Mutating a minibinder against a Cellvibrionales DUF2288 protein

The target is a DUF2288 domain-containing protein from Cellvibrionales: MTDQQVSRQHNEGRQNEEQELIARLNGETAKIDWHDLQTHYAAGNVVGITPAADLIKVAIEFNRDNAAQIQQWLADGSLFEISDQQAQQWFNDNQQLWALVIPPFVLVQQVAQ

The starting binder has 68 residues: SSRRAGMPPEEQEESLFEEIMLRRREYDVIERELEREFRAAGRPVDSAAFAERLDELWARQKARRRAQ

This is the structural model for those sequences.
């Protein structure tokens, strides 16, 4: 077995594990009403994700404790704190969100209206 | 959220990053301590009992921060 063949087998195993994680995280992602997230919001555990960003990719890097990537996403606005004004607007609009728990956080992404 | 509203945007970002990292560290400490407790008792850490206890401990930690 050549070095190249061994490397391909290792890469295939790593890709399968990542695909299993992606599938699990997709299965754990739920559409939820903002009304049901108020306790988490009050506790400061909710992190917003812009519609242009990939919720699952963000969740993977939170799970990996990739602080450098999280900091970059905060800097470019892909991740954000939900302001009280935004929270009130979502409450008034009965806004639905994609939500995924990566303890201790709840990651949320607005469902298009 | 309101606590950061008076800051310049760059300071808001840095403050939020630090808070996220602090919360991650707090949770990790609690989880690692519980893992040690379960292993010492011979109990599996990949169990519903572990998950339920961890949720309870984290909820207690959040309650201690309830003042602010």
């Amino acid at each position: 077995m050549t070095d190249q063949q061994v490397s391909r087998q290792h890469n295939e195993g790593r890709q399968n594990e990542e695909q299993e994680l992606i599938a699990r995280l997709n299965g754990e992602t739920a559409k939820i009403d903002w009304h049901d997230l108020q306790t988490h919001y009050a506790a400061g555990n909710v992190v917003g994700i812009t519609p242009a960003a990939d919720l699952i990719k963000v969740a993977i890097e939170f799970n990996r404790d990739n602080a450098a990537q999280i900091q970059q996403w905060l800097a470019d606005g892909s991740l954000f704190e939900i302001s009280d004004q935004q929270a009130q607007q979502w409450f008034n609009d009965n806004q639905q969100l994609w939500a995924l728990v990566i303890p201790p956080f709840v990651l949320v992404q607005q469902v298009a209206q | 959220s309101s606590r950061r509203a008076g800051m310049p945007p760059e300071e808001q970002e840095e403050s939020l990053f630090e808070e996220i990292m602090l919360r991650r560290r707090e949770y990790d400490v609690i989880e690692r301590e519980l893992e040690r407790e379960f292993r010492a008792a011979g109990r599996p850490v990949d169990s519903a009992a572990f998950a339920e206890r961890l949720d309870e401990l984290w909820a207690r930690q959040k309650a201690r921060r309830r003042a602010q």

All structures and binding outcomes here come from computed predictions, not measurements.

The first design carries F17Y/K62M. In the starting binder, Phe17 on helix 1 rests against the target's Ala67, Gln71 and Leu74, while Lys62 on helix 2 grazes target Ala43 and Asn45. The pair leaves the predicted hold on the target far looser. No reliable bound structure emerges, so contacts cannot explain the loss, and the starting binder remains the current lead.

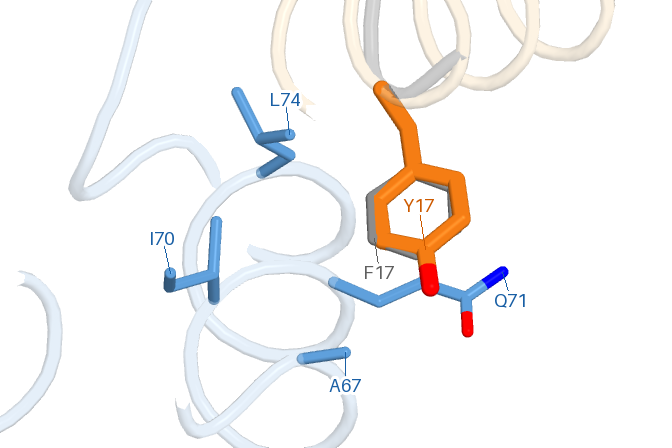
F17Y beside target Ala67, Ile70, Gln71 and Leu74, with the old side chain gray, the new one orange and target residues blue. These views use one predicted model apiece and draw its polar contacts as dashes; some don't hold up in repeat predictions, and the text doesn't count them.

E13A/R24M changes two charged residues on helix 1. Glu13 lies against target Leu74 and Ala75. Arg24 forms a salt bridge with target Asp65, hydrogen-bonds to the Phe62 backbone and touches Phe105. The predicted effect is favorable, and this design becomes the current lead. Ala13 still reaches target Leu74 and Met24 settles against target Phe62 and Phe105, although binder Ser1 loses its backbone hydrogen bond to target Glu81. Nonpolar side chains may suit these hydrophobic surfaces better, but neither mutation can be credited alone.

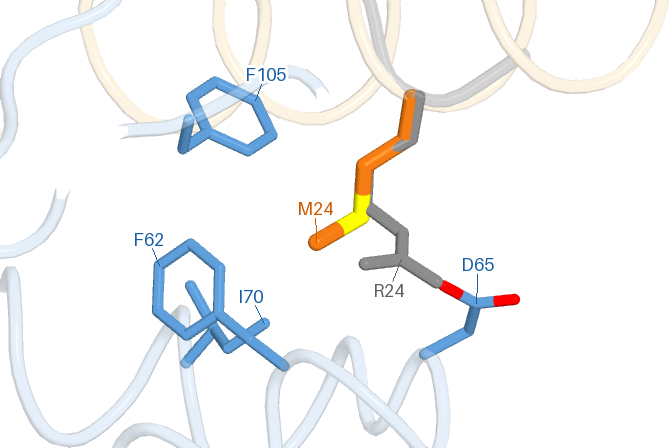
R24M with target Phe62, Asp65, Ile70 and Phe105.

F17I/Y27K replaces Phe17 along with Tyr27, whose ring lies on the target's loop residues Pro103 and Pro104. Predicted affinity decreases sharply relative to the current lead. The binder cannot be placed reliably, perhaps because two aromatic contacts disappear at once.

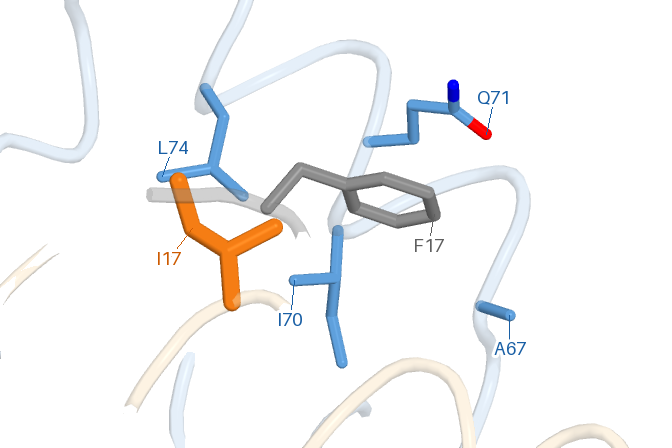
F17I with target Ala67, Ile70, Gln71 and Leu74.

F17R/W58H pairs another Phe17 mutation with one at Trp58, which reaches from helix 2 to target Pro104. The computed effect on binding is strongly negative. There is no trustworthy complex to inspect, but a charge beside target Leu74 and a smaller ring over the proline could each be costly.

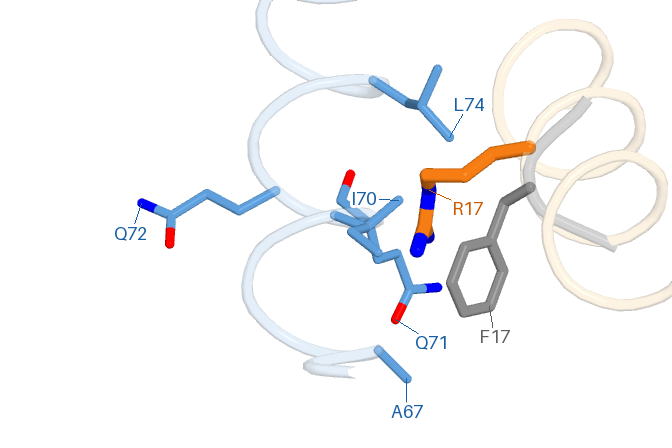
F17R overlaid on the earlier design's pose, with target Ala67, Ile70, Gln71, Gln72 and Leu74.

S1K/A13W alters Ser1, in the binder's opening loop, which skims target Tyr41, Glu81 and Asp84, and Ala13, which touches target Leu74. The modelled hold is looser than that of the current lead. Trp13 spreads across target Gln71, Leu74 and Ala75, while Lys1 only brushes target Asp84. Broader contact need not mean better fit, and these contacts do not explain the decline.

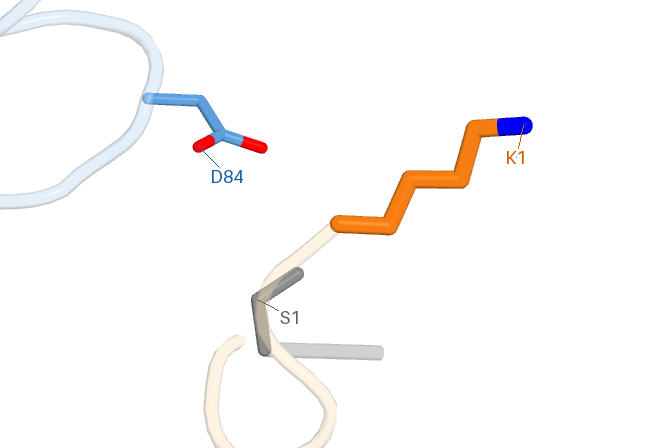
S1K near target Asp84, with the old binder overlaid on the new pose.

F17V/Y27S exchanges the binder rings that meet the target's Ala67 to Leu74 stretch and its proline pair. The result is predicted to be unfavorable for binding. Val17 touches target Ala67, Ile70 and Gln71 but misses Leu74, and Ser27 keeps only target Pro104. Binder Ile20 shifts from target Leu74 to Phe62, and binder Trp58 leaves target Pro104. New contacts from binder Ala13 and Glu14 apparently fail to make up for the lost packing.

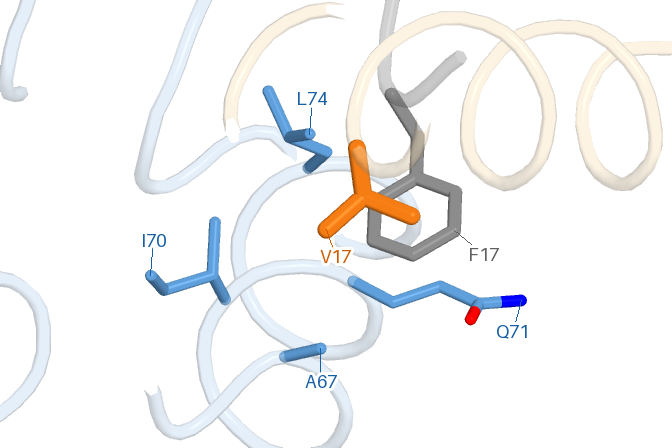
F17V with target Ala67, Ile70, Gln71 and Leu74.

R23D/K62M changes one residue on each helix. In the current lead, Arg23 hydrogen-bonds to target Asn45 and the backbone of Ala43 and Gly44, and leans on Phe105. Binder Lys62 rests on target Ala43. Predicted affinity increases, and both mutations are carried forward. Asp23 retains only target Phe105, Met62 grazes target Ala43 and Asn45, and binder Ser1 regains its backbone bond to target Glu81. With the arginine's hydrogen bonds gone, the contacts offer no clear reason for the gain. Since K62M is tolerated here, F17Y seems the likelier source of the first design's loss.

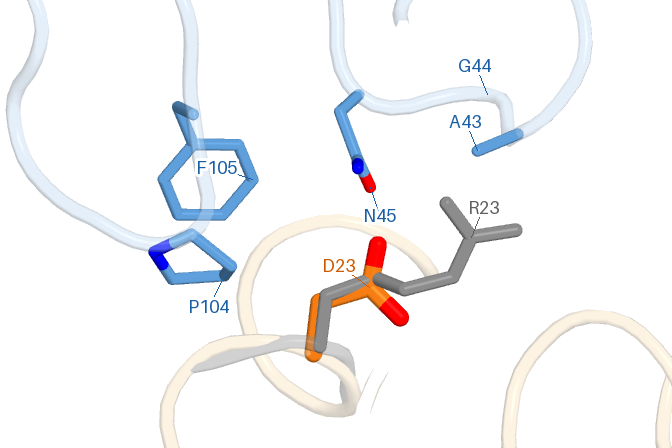
R23D with target Ala43, Gly44, Asn45, Pro104 and Phe105.

R3K/R4A lies in the opening loop, where Arg3 has no lasting target contact and Arg4 forms a salt bridge with target Glu81. The predicted effect on binding is strongly negative. Lys3 finds no steady partner either, and Ala4 scarcely reaches the glutamate. The missing salt bridge is the likely cause, though the two mutations are not separated.

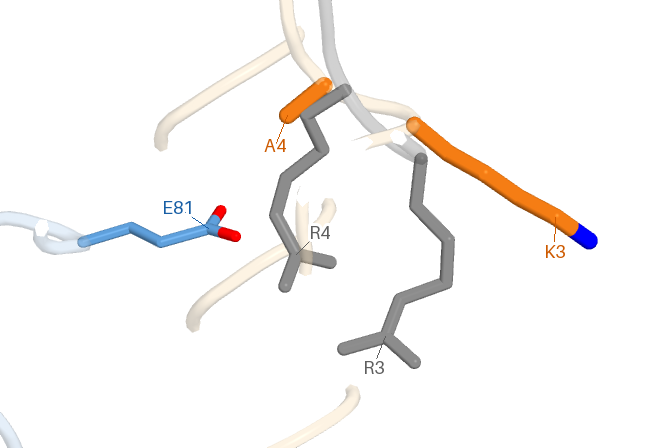
R3K/R4A with target Glu81.

F17W/Y27L puts a larger ring in place of Phe17, beside target Ala67, Gln71 and Leu74, and an aliphatic chain in place of Tyr27, over the target's prolines. It leaves the computed hold far looser. No dependable binding arrangement results, so crowding by the tryptophan and poorer coverage by the leucine are only possibilities.

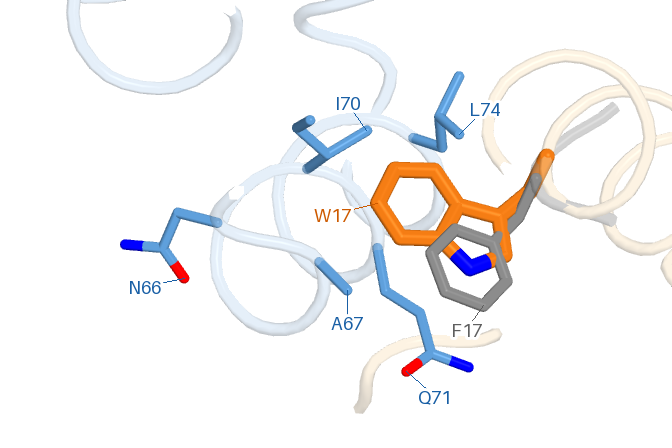
F17W overlaid on the earlier design's pose, with target Asn66, Ala67, Ile70, Gln71 and Leu74.

A13Y/I20F adds two rings to helix 1, where Ala13 touches target Leu74 and Ile20 sits between target Leu74 and Phe105. The prediction is very unfavorable for binding. The binder has no well-defined position, possibly because the helix cannot lie flush with this much added bulk.

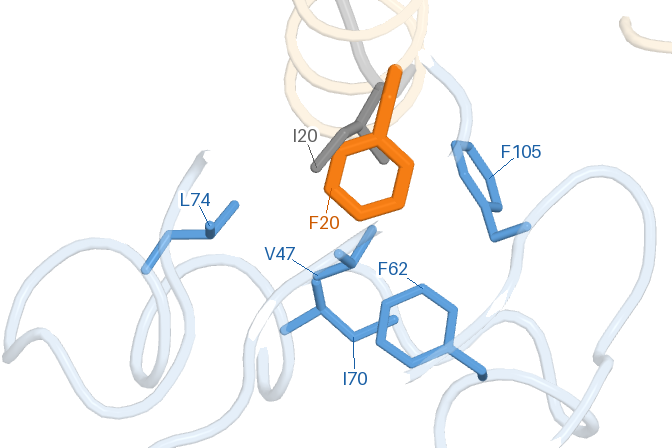
I20F with target Val47, Phe62, Ile70, Leu74 and Phe105.

S1Q/D23N replaces Ser1, with its backbone hydrogen bond to target Glu81, and Asp23, which contacts target Phe105. Predicted affinity is roughly maintained, and the current lead stays. Gln1 makes a backbone bond with target Asp84 instead, Asn23 keeps the phenylalanine contact, and binder Ile20 picks up target Phe62. This suggests that position 23 does not need a negative charge.

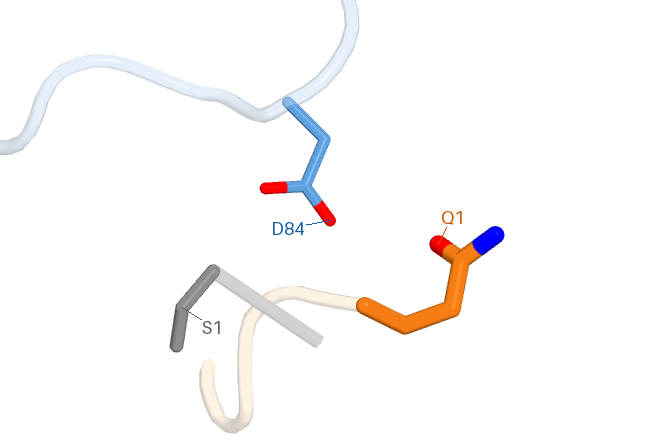
S1Q near target Asp84, with the old binder overlaid on the new pose.

R4N/A13L changes the arginine paired with target Glu81 and the alanine on target Leu74. The modelled effect on binding is strongly negative. Asn4 hydrogen-bonds to the glutamate, and Leu13 covers target Leu74 and Ala75. Binder Ser2 gains a hydrogen bond to target Asp84, while binder Glu14 loses one to target Gln71. A neutral hydrogen bond may be a poor substitute for a charge pair, though the leucine could also contribute.

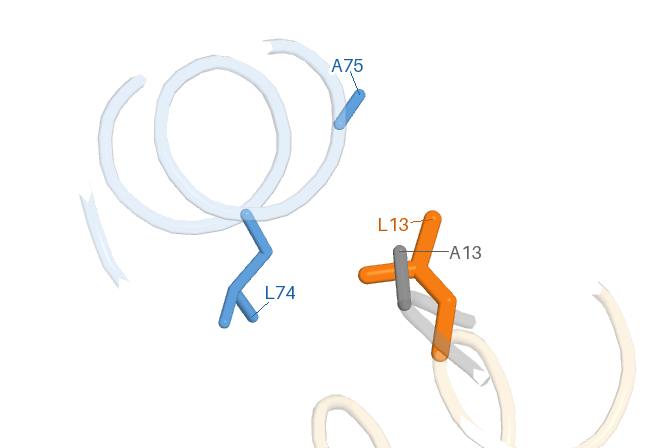
A13L with target Leu74 and Ala75.

R4Y/M24F swaps the same salt-bridging Arg4, together with Met24, which lies against target Phe62 and Phe105. The expected hold is far looser than in the current lead. Tyr4 merely rests on target Glu81, and Phe24 adds target Ile70 to the methionine's partners. Binder Ser1 moves its backbone bond to target Asp84, and binder Glu14 again loses target Gln71. The extra packing may not offset the lost charge pair, or the new ring at position 24 may itself fit poorly.

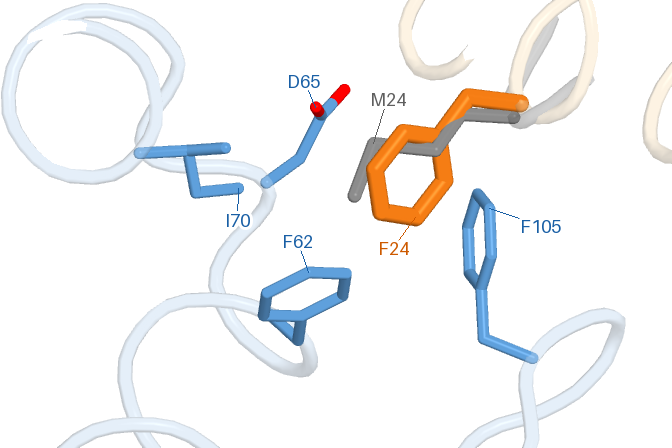
M24F with target Phe62, Asp65, Ile70 and Phe105.

F17Q/Y27I substitutes Phe17, on target Ala67, Gln71 and Leu74, and Tyr27, on target Pro103 and Pro104. The computed effect is highly unfavorable. No credible complex is obtained. A polar amide plausibly suits the first, largely nonpolar patch badly, and isoleucine may cover prolines less well than a flat ring does.

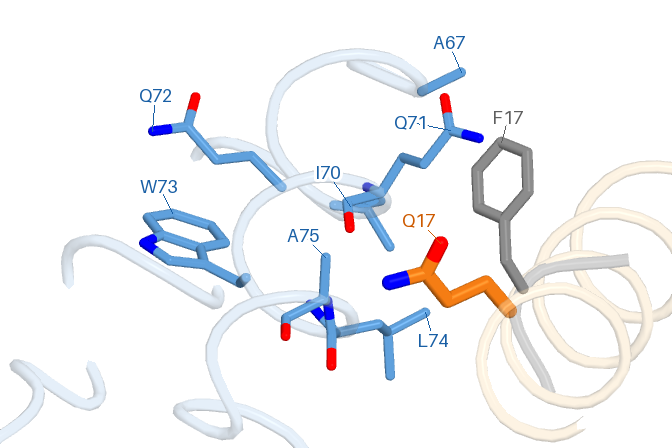
F17Q overlaid on the earlier design's pose, with target Ala67, Ile70, Gln71, Gln72, Trp73, Leu74 and Ala75.

S1D/L16K changes Ser1, backbone-bonded to target Glu81, and Leu16 on helix 1, which nestles against target Leu74, Phe80 and Glu81. Predicted affinity decreases steeply. The binding geometry is uncertain, but Asp1 could be repelled by the target's Glu81 and Asp84, and Lys16 would bring a charge to a mostly hydrophobic spot.

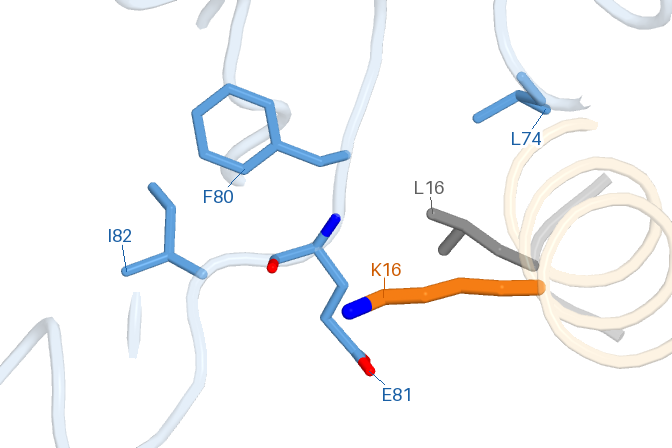
L16K overlaid on the earlier design's pose, with target Leu74, Phe80, Glu81 and Ile82.

F17L/M62K replaces Phe17, still against target Ala67, Gln71 and Leu74, and Met62, which skims target Ala43 and Asn45. The predicted effect on binding is positive, making this the current lead. Leu17 contacts target Ile70, Gln71 and Leu74, and Lys62 hydrogen-bonds to the backbone of target Ala43 and Gly44. Binder Ile20 moves from target Leu74 to Phe62, while binder Glu14 and Leu16 lose target Gln71 and Phe80, respectively. Leucine appears to preserve the nonpolar fit, and lysine may benefit from backbone sites that binder Arg23 once occupied.

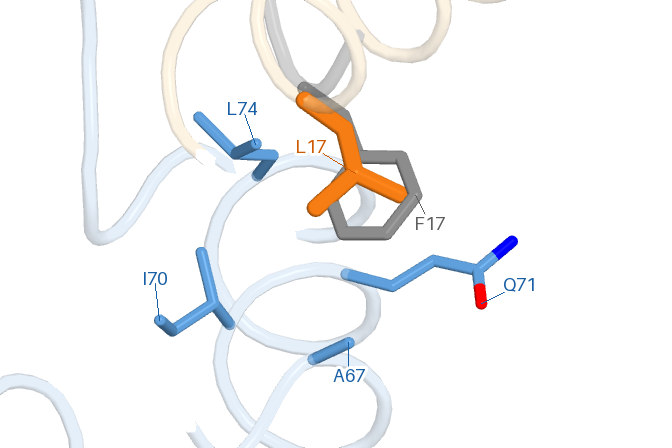
F17L with target Ala67, Ile70, Gln71 and Leu74.

L17F/L57E changes Leu17, on target Ile70, Gln71 and Leu74, and Leu57, a helix 2 residue with no persistent target contact. The predicted hold stays about as it was, so the current lead is kept. Phe17 resumes its former contacts, and binder Leu16 and Ile20 regain target Phe80 and Leu74, respectively. Leucine and phenylalanine thus seem comparable at position 17, provided L57E has little effect of its own.

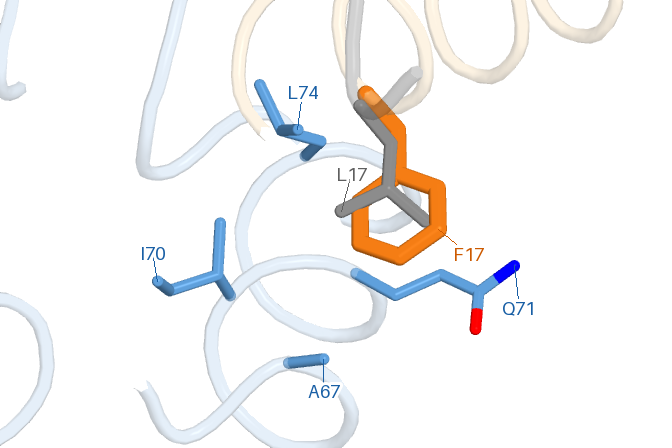
L17F with target Ala67, Ile70, Gln71 and Leu74.

R4K/R66S replaces Arg4, salt-bridged to target Glu81, and Arg66 on helix 2, which hydrogen-bonds to the backbone of target Ala43. The prediction is unfavorable for binding. Neither new residue keeps a stable contact, but binder Arg3 takes over the salt bridge. That substitute may be why the loss is milder than in the other Arg4 designs.

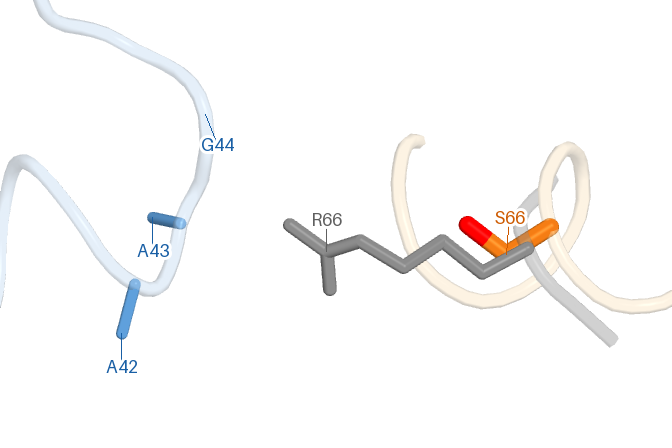
R66S with target Ala42, Ala43 and Gly44.

The best design overall is the one produced by F17L/M62K. It differs from the start by E13A/F17L/R23D/R24M and is predicted to bind far better, with a confidently modelled interface.

Its sequence is: SSRRAGMPPEEQAESLLEEIMLDMREYDVIERELEREFRAAGRPVDSAAFAERLDELWARQKARRRAQ

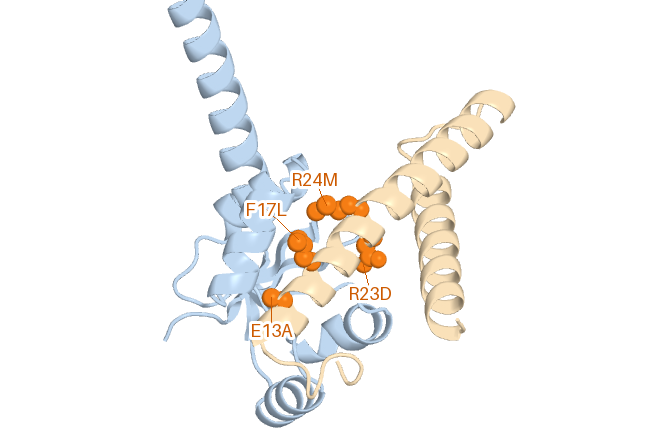
The whole final complex, with the target pale blue, the binder pale orange and side chains that differ from the start as orange spheres.

Against this target, the predictions favor a nonpolar face on helix 1. Binder Leu16, Leu17, Ile20, Met21 and Met24 together cover the target's Phe62, Ala67, Ile70, Leu74 and Phe105. The best-ranked designs have leucine or phenylalanine at position 17, a small alanine at 13, and aspartate or asparagine at 23. They also keep the rings of Tyr27 and Trp58 over the target's Pro103 and Pro104 loop. Around this core, the predictions favor Arg4 paired with target Glu81, and Lys62 and Arg66 donating hydrogen bonds to the target backbone around Ala43 and Gly44.

They disfavor designs that replace Arg4, Tyr27 or Trp58, add bulk at 13 or 20, put a charge at 16, or place a polar, beta-branched or oversized side chain at 17. Because every design changes two residues, these preferences are inferences, firmest at positions 4 and 17, where the pattern recurs with different partner mutations.